Designing a minibinder against very short patch repair protein

How can a small protein hold on to a surface that is both oily and charged? This site on very short patch repair protein, from Mycobacteriales, sets nonpolar side chains and exposed backbone among acidic and basic residues. A partner has to cover the nonpolar parts while compensating polar groups for the water they lose.

Target sequence, possibly a single domain: MRKILHSRGIRFRTDVKLEADLRTRADIAWRQLGLAIFIDGCFWHGCPEHATRPAANADWWARKLDNNVERDRQTDAVLRGRGWVVRRYWEHECADSVADDISSAINLLRLRPDRP

Starting binder, 93 residues: GPPKLKVILTMNKEDRRRQLLNVVLDIKKKVKVKIEDVKIRFENGKAIVEFIVVVKKDQSVDDVIDRIQDLADNANKEYKKFGLTLTHPITLL

Predicted starting complex, target first:
């Protein structure tokens, strides 16, 4: 998706520390817009389509993947509570669709005041 | 061209603008129909969200509206006193 953003003239920063007191880093961010993007790998983030569960210790792995999903939800909630607009995508999602969603977020965040 | 709906959601509290943007973008992605355009404006203590929705021939207009309503209801459960409501009537374009 990054190539598509570049072709649209959208500049961005990668691997961005969002808050001084949080270890969380966004894969892509616009600090001036308050927009943060996370790209999640399917195995560790509990993707329903592509998550591969190891055969050994299946119950332990199910709980670990569920804990990862809950941690992501909590991270998103904390950041949103601090005023961030947060978008989270799977690495397997269509690059054009993700770029369109990001473009929509940027456009809405750049709301131009109506003027007579 | 395919039929289009103008679906309007309102929130009586503009002090939650950034939470509203998160919710609107989540709705747009989760509704799983083509959203041709989304606009948000703020006036007189209200936030007004306008979706332009393209309804395919194999999709029910009522089902699309119900899905948007469900997503708004979920946001209202997640955020205390969020108050995001669907405005009637729905406009065919």
């Amino acid at each position: 998706m990054r190539k598509i953003l570049h072709s649209r003239g959208i500049r961005f920063r990668t691997d961005v520390k969002l808050e001084a007191d949080l270890r969380t880093r966004a894969d892509i961010a616009w600090r001036q817009l308050g927009l943060a993007i996370f790209i999640d790998g399917c195995f560790w983030h509990g993707c329903p389509e592509h998550a591969t569960r190891p055969a050994a210790n299946a119950d332990w792995w199910a709980r670990k993947l569920d804990n990862n999903v809950e941690r992501d939800r909590q991270t998103d909630a904390v950041l949103r509570g601090r005023g961030w607009v947060v978008r989270r995508y799977w690495e397997h999602e269509c690059a054009d669709s993700v770029a369109d969603d990001i473009s929509s977020a940027i456009n809405l965040l750049r709301l131009r005041p109506d003027r007579p | 061209g395919p039929p289009k709906l103008k679906v309007i959601l309102t929130m009586n509290k503009e002090d939650r603008r950034r939470q509203l943007l998160n919710v609107v973008l989540d709705i747009k992605k989760k509704v799983k129909v083509k959203i041709e355009d989304v606009k948000i404006r703020f006036e007189n203590g209200k936030a007004i969200v306008e979706f332009i929705v393209v309804v395919k021939k194999d999709q029910s207009v009522d089902d699309v509206i119900d899905r948007i309503q469900d997503l708004a209801d979920n946001a209202n459960k997640e955020y205390k006193k969020f108050g995001l409501t669907l405005t009637h009537p729905i406009t065919l374009l």

All structures and outcomes here are computed, with no laboratory measurement behind them. Each mutant is built from the baseline, the best design so far, and compared with it. Mutated residues always belong to the binder, and the partners they touch belong to the target.

1. Problem: Arg18, in the binder's first helix, hydrogen-bonds to the target backbone at Leu33, Gly34 and Gly83, and rests against Gly83. Is Arg18→Thr predicted to improve on the baseline? Solution: No, it is a step backward. Threonine touches Gly83 and Trp84 and hydrogen-bonds to Arg112, but the backbone bonds are gone. It probably lacks the reach and the donor groups to replace arginine.

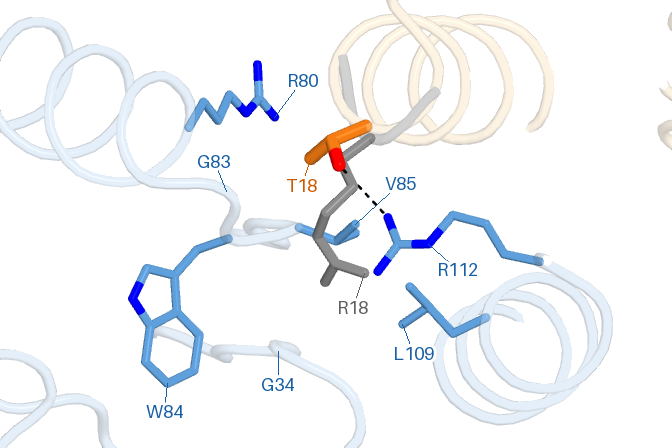
Arg18→Thr near target Gly34, Gly83, Trp84 and Arg112, with the old side chain gray, the new one orange and target residues blue. The close-ups each come from a single predicted structure, whose polar contacts are dashed; the description keeps to bonds found in a majority of the models.

2. Problem: Leu25, in the same helix, nestles among target Arg87, Ser104, Ala105 and Leu108, and its backbone hydrogen-bonds to Arg87. How does Leu25→Val bind compared with the baseline? Solution: Far more weakly, by prediction, and no reliable complex emerges. Valine is shorter and branches next to the backbone, so it likely fills this space poorly and suits the helix less.

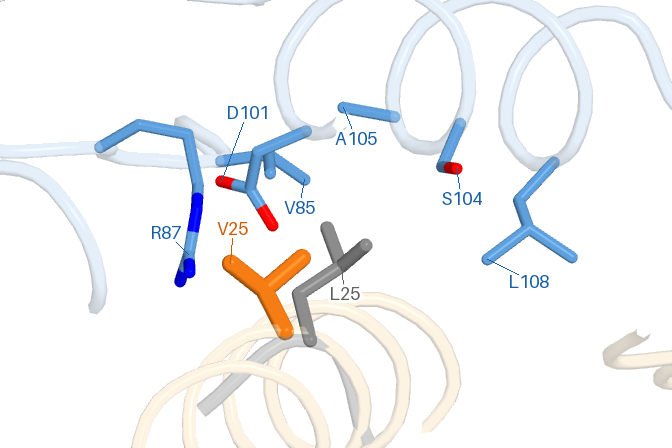
Leu25→Val laid onto the baseline pose, with target Arg87, Ser104, Ala105 and Leu108.

3. Problem: Arg18 bonds to the target backbone, while Ile40, in the binder's third strand, leans on target Leu108. Is Arg18→Glu with Ile40→Ala worth synthesizing for tighter binding? Solution: No, it is expected to bind far worse, and its placement is uncertain. Glutamate cannot donate hydrogen bonds to backbone carbonyls, and alanine offers less nonpolar surface. Either could be responsible.

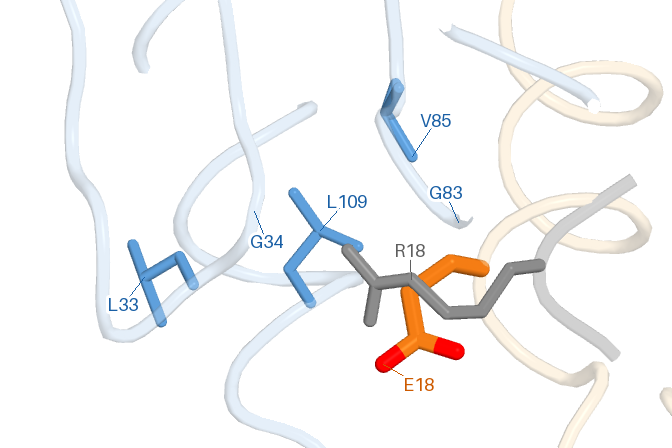
Arg18→Glu with target Leu33, Gly34 and Gly83.

4. Problem: One turn from Arg18 and its backbone bonds, Leu21 lies against target Val85, Leu108 and Leu109. Does Arg18→His with Leu21→Lys tend to improve or spoil binding? Solution: It is predicted to spoil it badly, leaving no trustworthy pose. Lysine would bring a charge into an oily patch, and histidine may fall short of the backbone, but their effects cannot be separated.

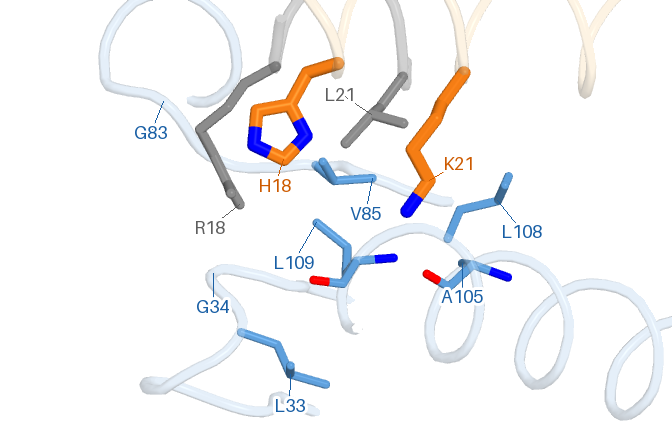
Arg18→His and Leu21→Lys laid onto the baseline pose, with target Leu33, Gly83, Val85, Leu108 and Leu109.

5. Problem: Leu21 covers that oily patch, and Asp26, further along the helix, forms salt bridges with target Arg80 and Arg87. What is the verdict on Leu21→Met with Asp26→Lys? Solution: Very unfavourable, with much weaker predicted binding and no dependable pose. Lysine would face arginines of like charge, a plausible cause, though methionine's different shape may also matter.

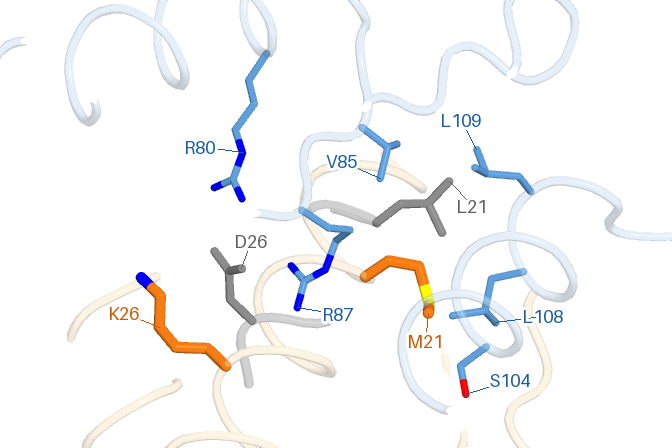
Leu21→Met and Asp26→Lys laid onto the baseline pose, with target Arg80, Arg87, Leu108 and Leu109.

6. Problem: Take the same pair, Leu21 on the target's leucines and Asp26 at its arginines. Is the binder improved by Leu21→Gln with Asp26→Gln? Solution: It appears not; computed binding worsens sharply, and the binder finds no convincing position. Neutral, polar glutamine presumably replaces neither leucine's nonpolar surface nor aspartate's charge.

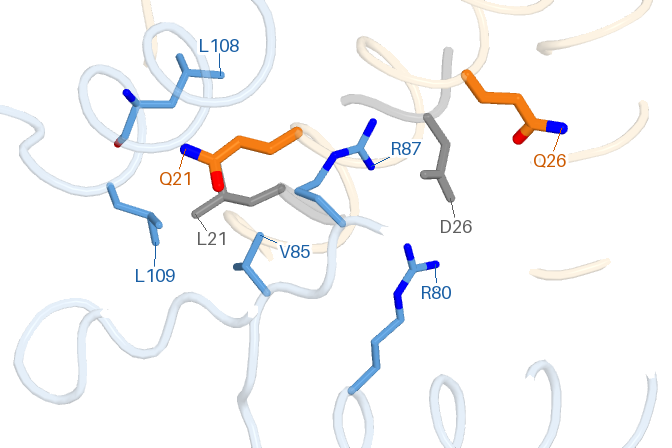
Leu21→Gln and Asp26→Gln laid onto the baseline pose, with target Arg80, Arg87, Leu108 and Leu109.

7. Problem: Lys6, in the binder's first strand, makes no lasting contact with the target. Is Lys6→Arg predicted to be an improvement? Solution: No, the two are roughly equal, and the baseline stays. Arginine keeps the charge and likewise finds no steady partner.

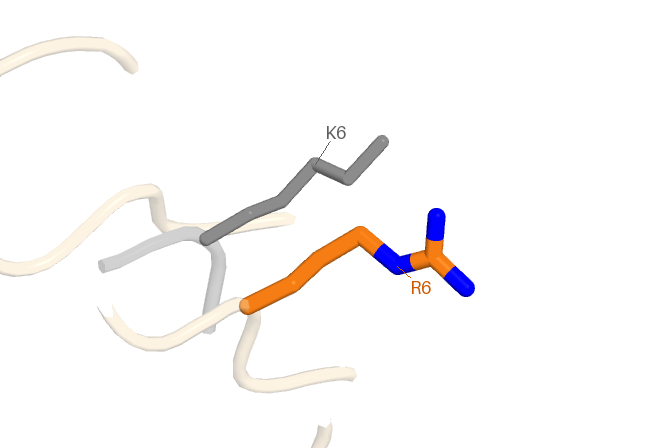
Lys6→Arg, with no target residue close enough to be drawn.

8. Problem: Lys29, in the first helix, lies against target Tyr89 and forms a salt bridge with Glu93. How does Lys29→Tyr bind relative to the baseline? Solution: Much more tightly, by prediction, and it becomes the baseline. Tyrosine keeps the Tyr89 contact, adds packing on Asp101 and hydrogen-bonds to Glu93. A rigid ring probably covers this surface better than a flexible chain while still satisfying the acid. Elsewhere, binder Arg18 trades its bonds to Gly34 and Gly83 for packing on Val85 and Leu109.

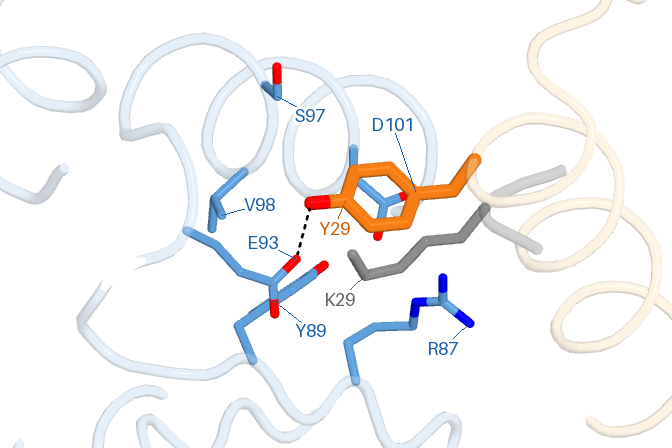
Lys29→Tyr with target Tyr89, Glu93 and Asp101.

9. Problem: Phe42, in the third strand, rests on target Pro113. Is Phe42→Leu worth making for tighter binding? Solution: Probably not; predicted binding looks unchanged, and Phe42 stays. Leucine touches Pro113 and Arg115, and its backbone bonds to that of Asp114. This loop contact apparently does not require a ring.

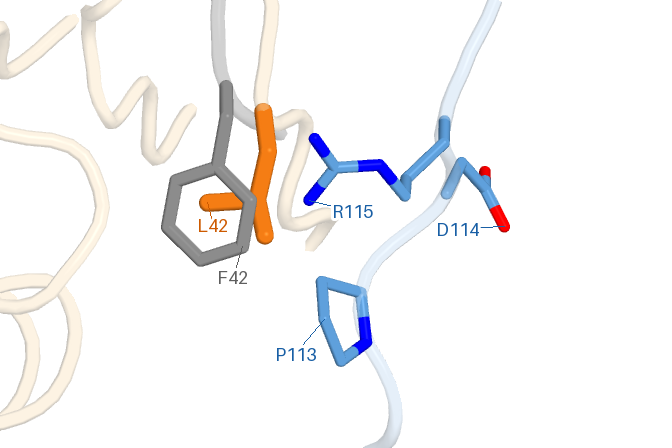
Phe42→Leu with target Pro113, Asp114 and Arg115.

10. Problem: In the current baseline, Asp26 forms a salt bridge with target Arg87. Does Asp26→Ser tend to help or harm binding? Solution: It is predicted to harm it. Serine only grazes Arg87. Together with the lysine and glutamine mutants, this suggests that the negative charge matters.

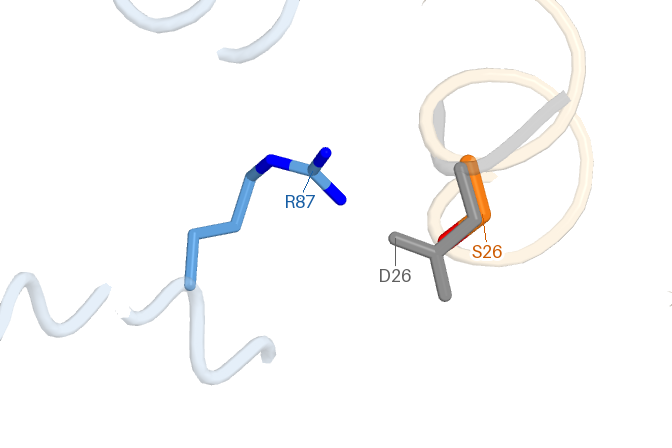
Asp26→Ser with target Arg87.

11. Problem: Tyr29 packs against target Tyr89 and Asp101 and hydrogen-bonds to Glu93. What is the verdict on Tyr29→His? Solution: Neutral, with computed binding about the same, so tyrosine stays. Histidine loses Asp101 but keeps Tyr89 and the bond to Glu93. The useful feature therefore seems to be a ring that can donate a hydrogen bond.

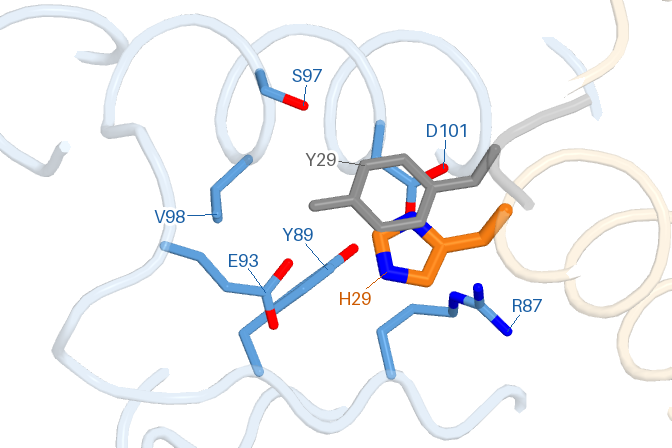
Tyr29→His with target Tyr89, Glu93 and Asp101.

12. Problem: Leu25 sits among target Arg87, Ser104, Ala105 and Leu108. Ile40 now touches Leu111 and Pro113 and pairs backbone to backbone with Asp114. Is the binder improved by Leu25→Ile with Ile40→Phe? Solution: It appears not; predicted binding worsens. Ile25 loses Ser104, and Phe40 loses Leu111 while keeping its other partners. Both remain nonpolar, so shape is the likely problem, though this mutant alone cannot say where.

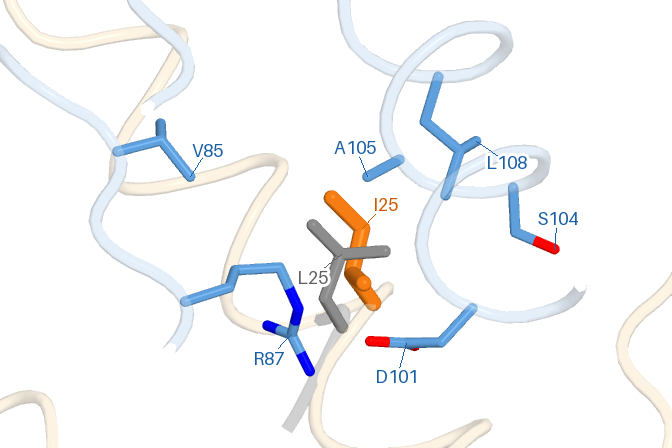
Leu25→Ile with target Arg87, Ser104, Ala105 and Leu108.

13. Problem: Arg18 bonds to the backbone of target Leu33 and lies along Gly83, Val85 and Leu109. Asn22, a turn away, touches Val85 and bonds to the backbone of Val86. Is Arg18→Ile with Asn22→Met predicted to beat the baseline? Solution: No, it is a large step backward. Ile18 touches only Arg112, while Met22 spreads over Val85, Ala105, Leu108 and Leu109. The added oily contact apparently cannot repay the loss of backbone hydrogen bonds at both positions.

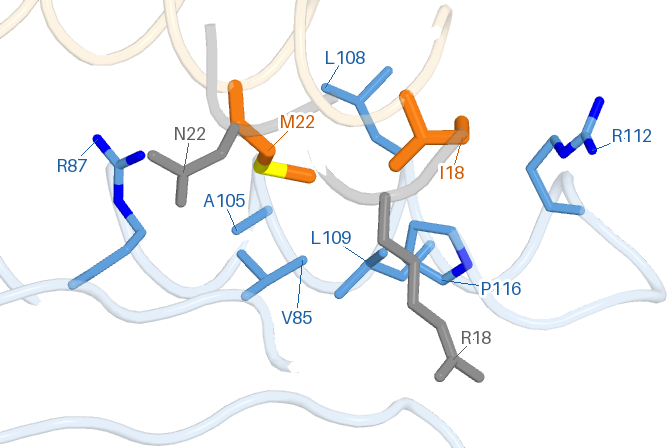
Asn22→Met and Arg18→Ile with target Val85, Ala105, Leu108, Leu109 and Arg112.

14. Problem: Asn22 bonds to the target's strand at Val86, and Ile40 rests on its loop at Leu111 and Pro113. How does Asn22→Tyr with Ile40→Asn bind compared with the baseline? Solution: It is modelled to bind far more weakly. Tyr22 bonds to Arg80 and packs against Arg80 and Val85, but gives up the Val86 backbone. Asn40 keeps Pro113 and the Asp114 backbone pairing but loses Leu111. Either loss could contribute.

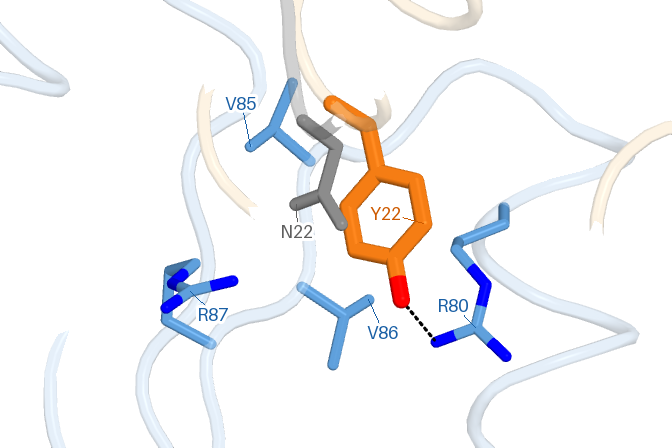
Asn22→Tyr with target Arg80, Val85 and Val86.

15. Problem: Return to Leu25, between target Arg87 and the helix bearing Ser104, Ala105 and Leu108. Is Leu25→Ile alone worth synthesizing? Solution: No, it is expected to bind worse. Ser104 contact is lost again, and this mutation could account for mutant 12 by itself. Isoleucine matches leucine in size but branches early, like valine, so both branching and length probably matter.

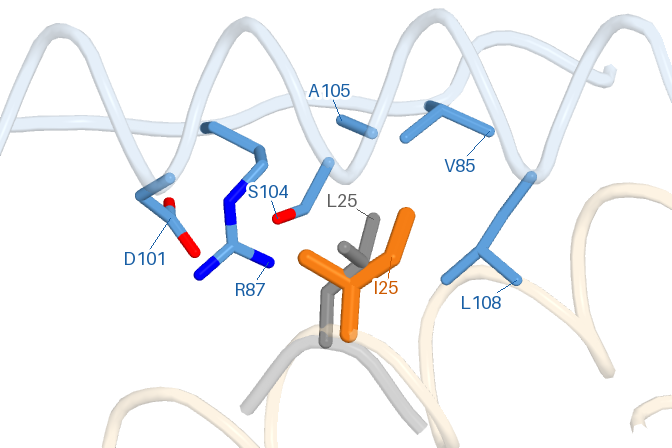
Leu25→Ile with target Arg87, Ser104, Ala105 and Leu108.

16. Problem: Arg16, in a binder loop, just brushes target Gly81, and Lys28, in the first helix, hydrogen-bonds to Ser104. Does Arg16→Phe with Lys28→Tyr tend to improve or spoil binding? Solution: It is predicted to spoil it severely, with no credible pose. Removing a positive charge near target Asp101 may hurt, but the modest original contacts do not explain so large a drop.

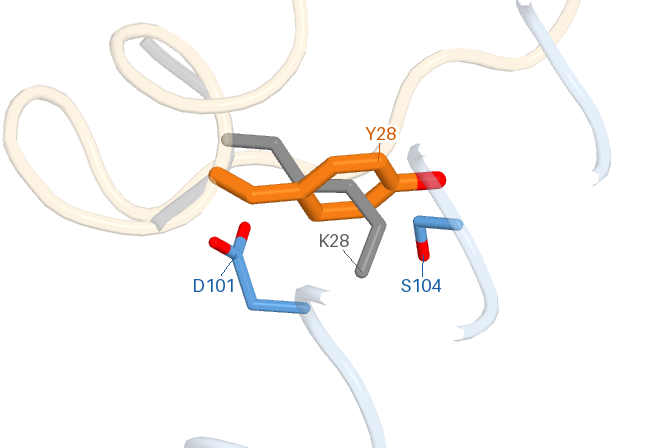
Lys28→Tyr laid onto the baseline pose, with target Asp101 and Ser104.

17. Problem: Lys28 bonds to target Ser104, while Lys39, in the third strand, has no steady partner. What is the verdict on Lys28→Arg with Lys39→Arg? Solution: Favourable; predicted binding improves, and both mutations enter the baseline. Arg28 keeps the Ser104 bond, packs against that residue and forms a salt bridge with Asp101. Arg39 pairs with Asp114. Arginine's longer reach and broad charged tip likely suit these acids, though neither mutation can be credited alone. Binder Asn22 and Asp26 also regain their links to target Arg80.

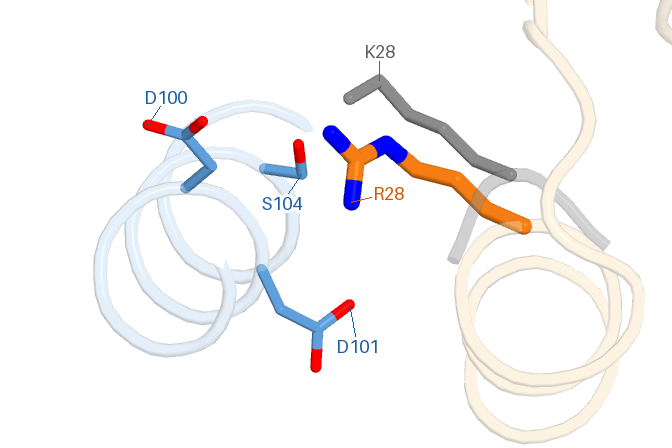
Lys28→Arg with target Asp100, Asp101 and Ser104.

18. Problem: Phe82, in the binder's second helix, covers target Ala77, Val78 and Gly81. Is the binder improved by Phe82→Ile? Solution: It appears not; the prediction hardly changes, and Phe82 stays. Isoleucine keeps only Gly81, which suggests that the packing on Ala77 and Val78 contributes little.

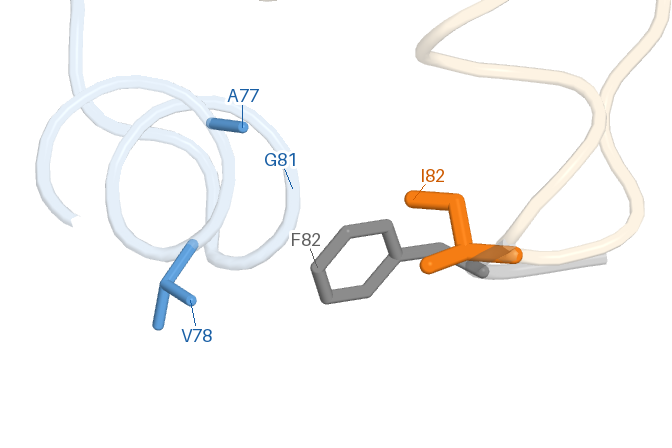
Phe82→Ile with target Ala77, Val78 and Gly81.

The best design overall is mutant 17, which carries Lys28→Arg, Lys29→Tyr and Lys39→Arg. Its modelled interface is confident, and it is predicted to bind far better than the starting binder.

Final sequence: GPPKLKVILTMNKEDRRRQLLNVVLDIRYKVKVKIEDVRIRFENGKAIVEFIVVVKKDQSVDDVIDRIQDLADNANKEYKKFGLTLTHPITLL

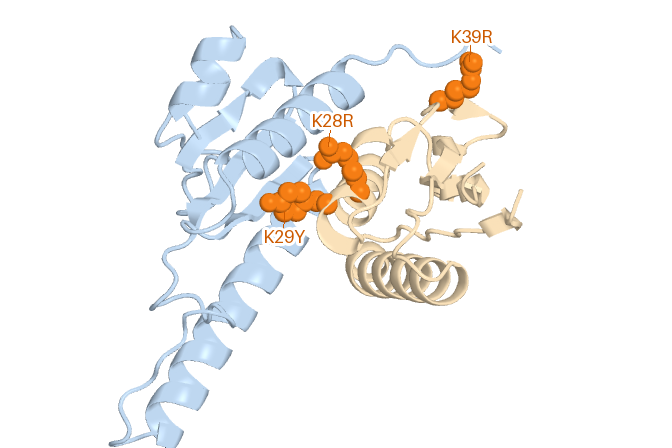
The final complex, with the target pale blue, the binder pale orange and side chains that differ from the start as orange spheres.

What does this target want? The predictions favor an interface carried by the binder's first helix. Leu25 belongs between target Arg87 and Leu108, Arg18 reaches the target backbone, and Asp26 answers Arg80 and Arg87. Position 29 does best with a hydrogen-bonding ring, tyrosine or histidine, against Tyr89 and Glu93. Arginines at 28 and 39, tested together, suit target Asp101 and Asp114. Nonpolar Leu21 and Ile40 and backbone-bonding Asn22 also look worth keeping, although they were changed only alongside other residues. Binder positions 6, 42 and 82 tolerate the similar side chains tried.

The predictions argue against early branching at 25, removing or reversing the charge at 26, and replacing the arginine at 18. More tentatively, they disfavor polar side chains at 21 and trading bonds to the target backbone for bulk at 22.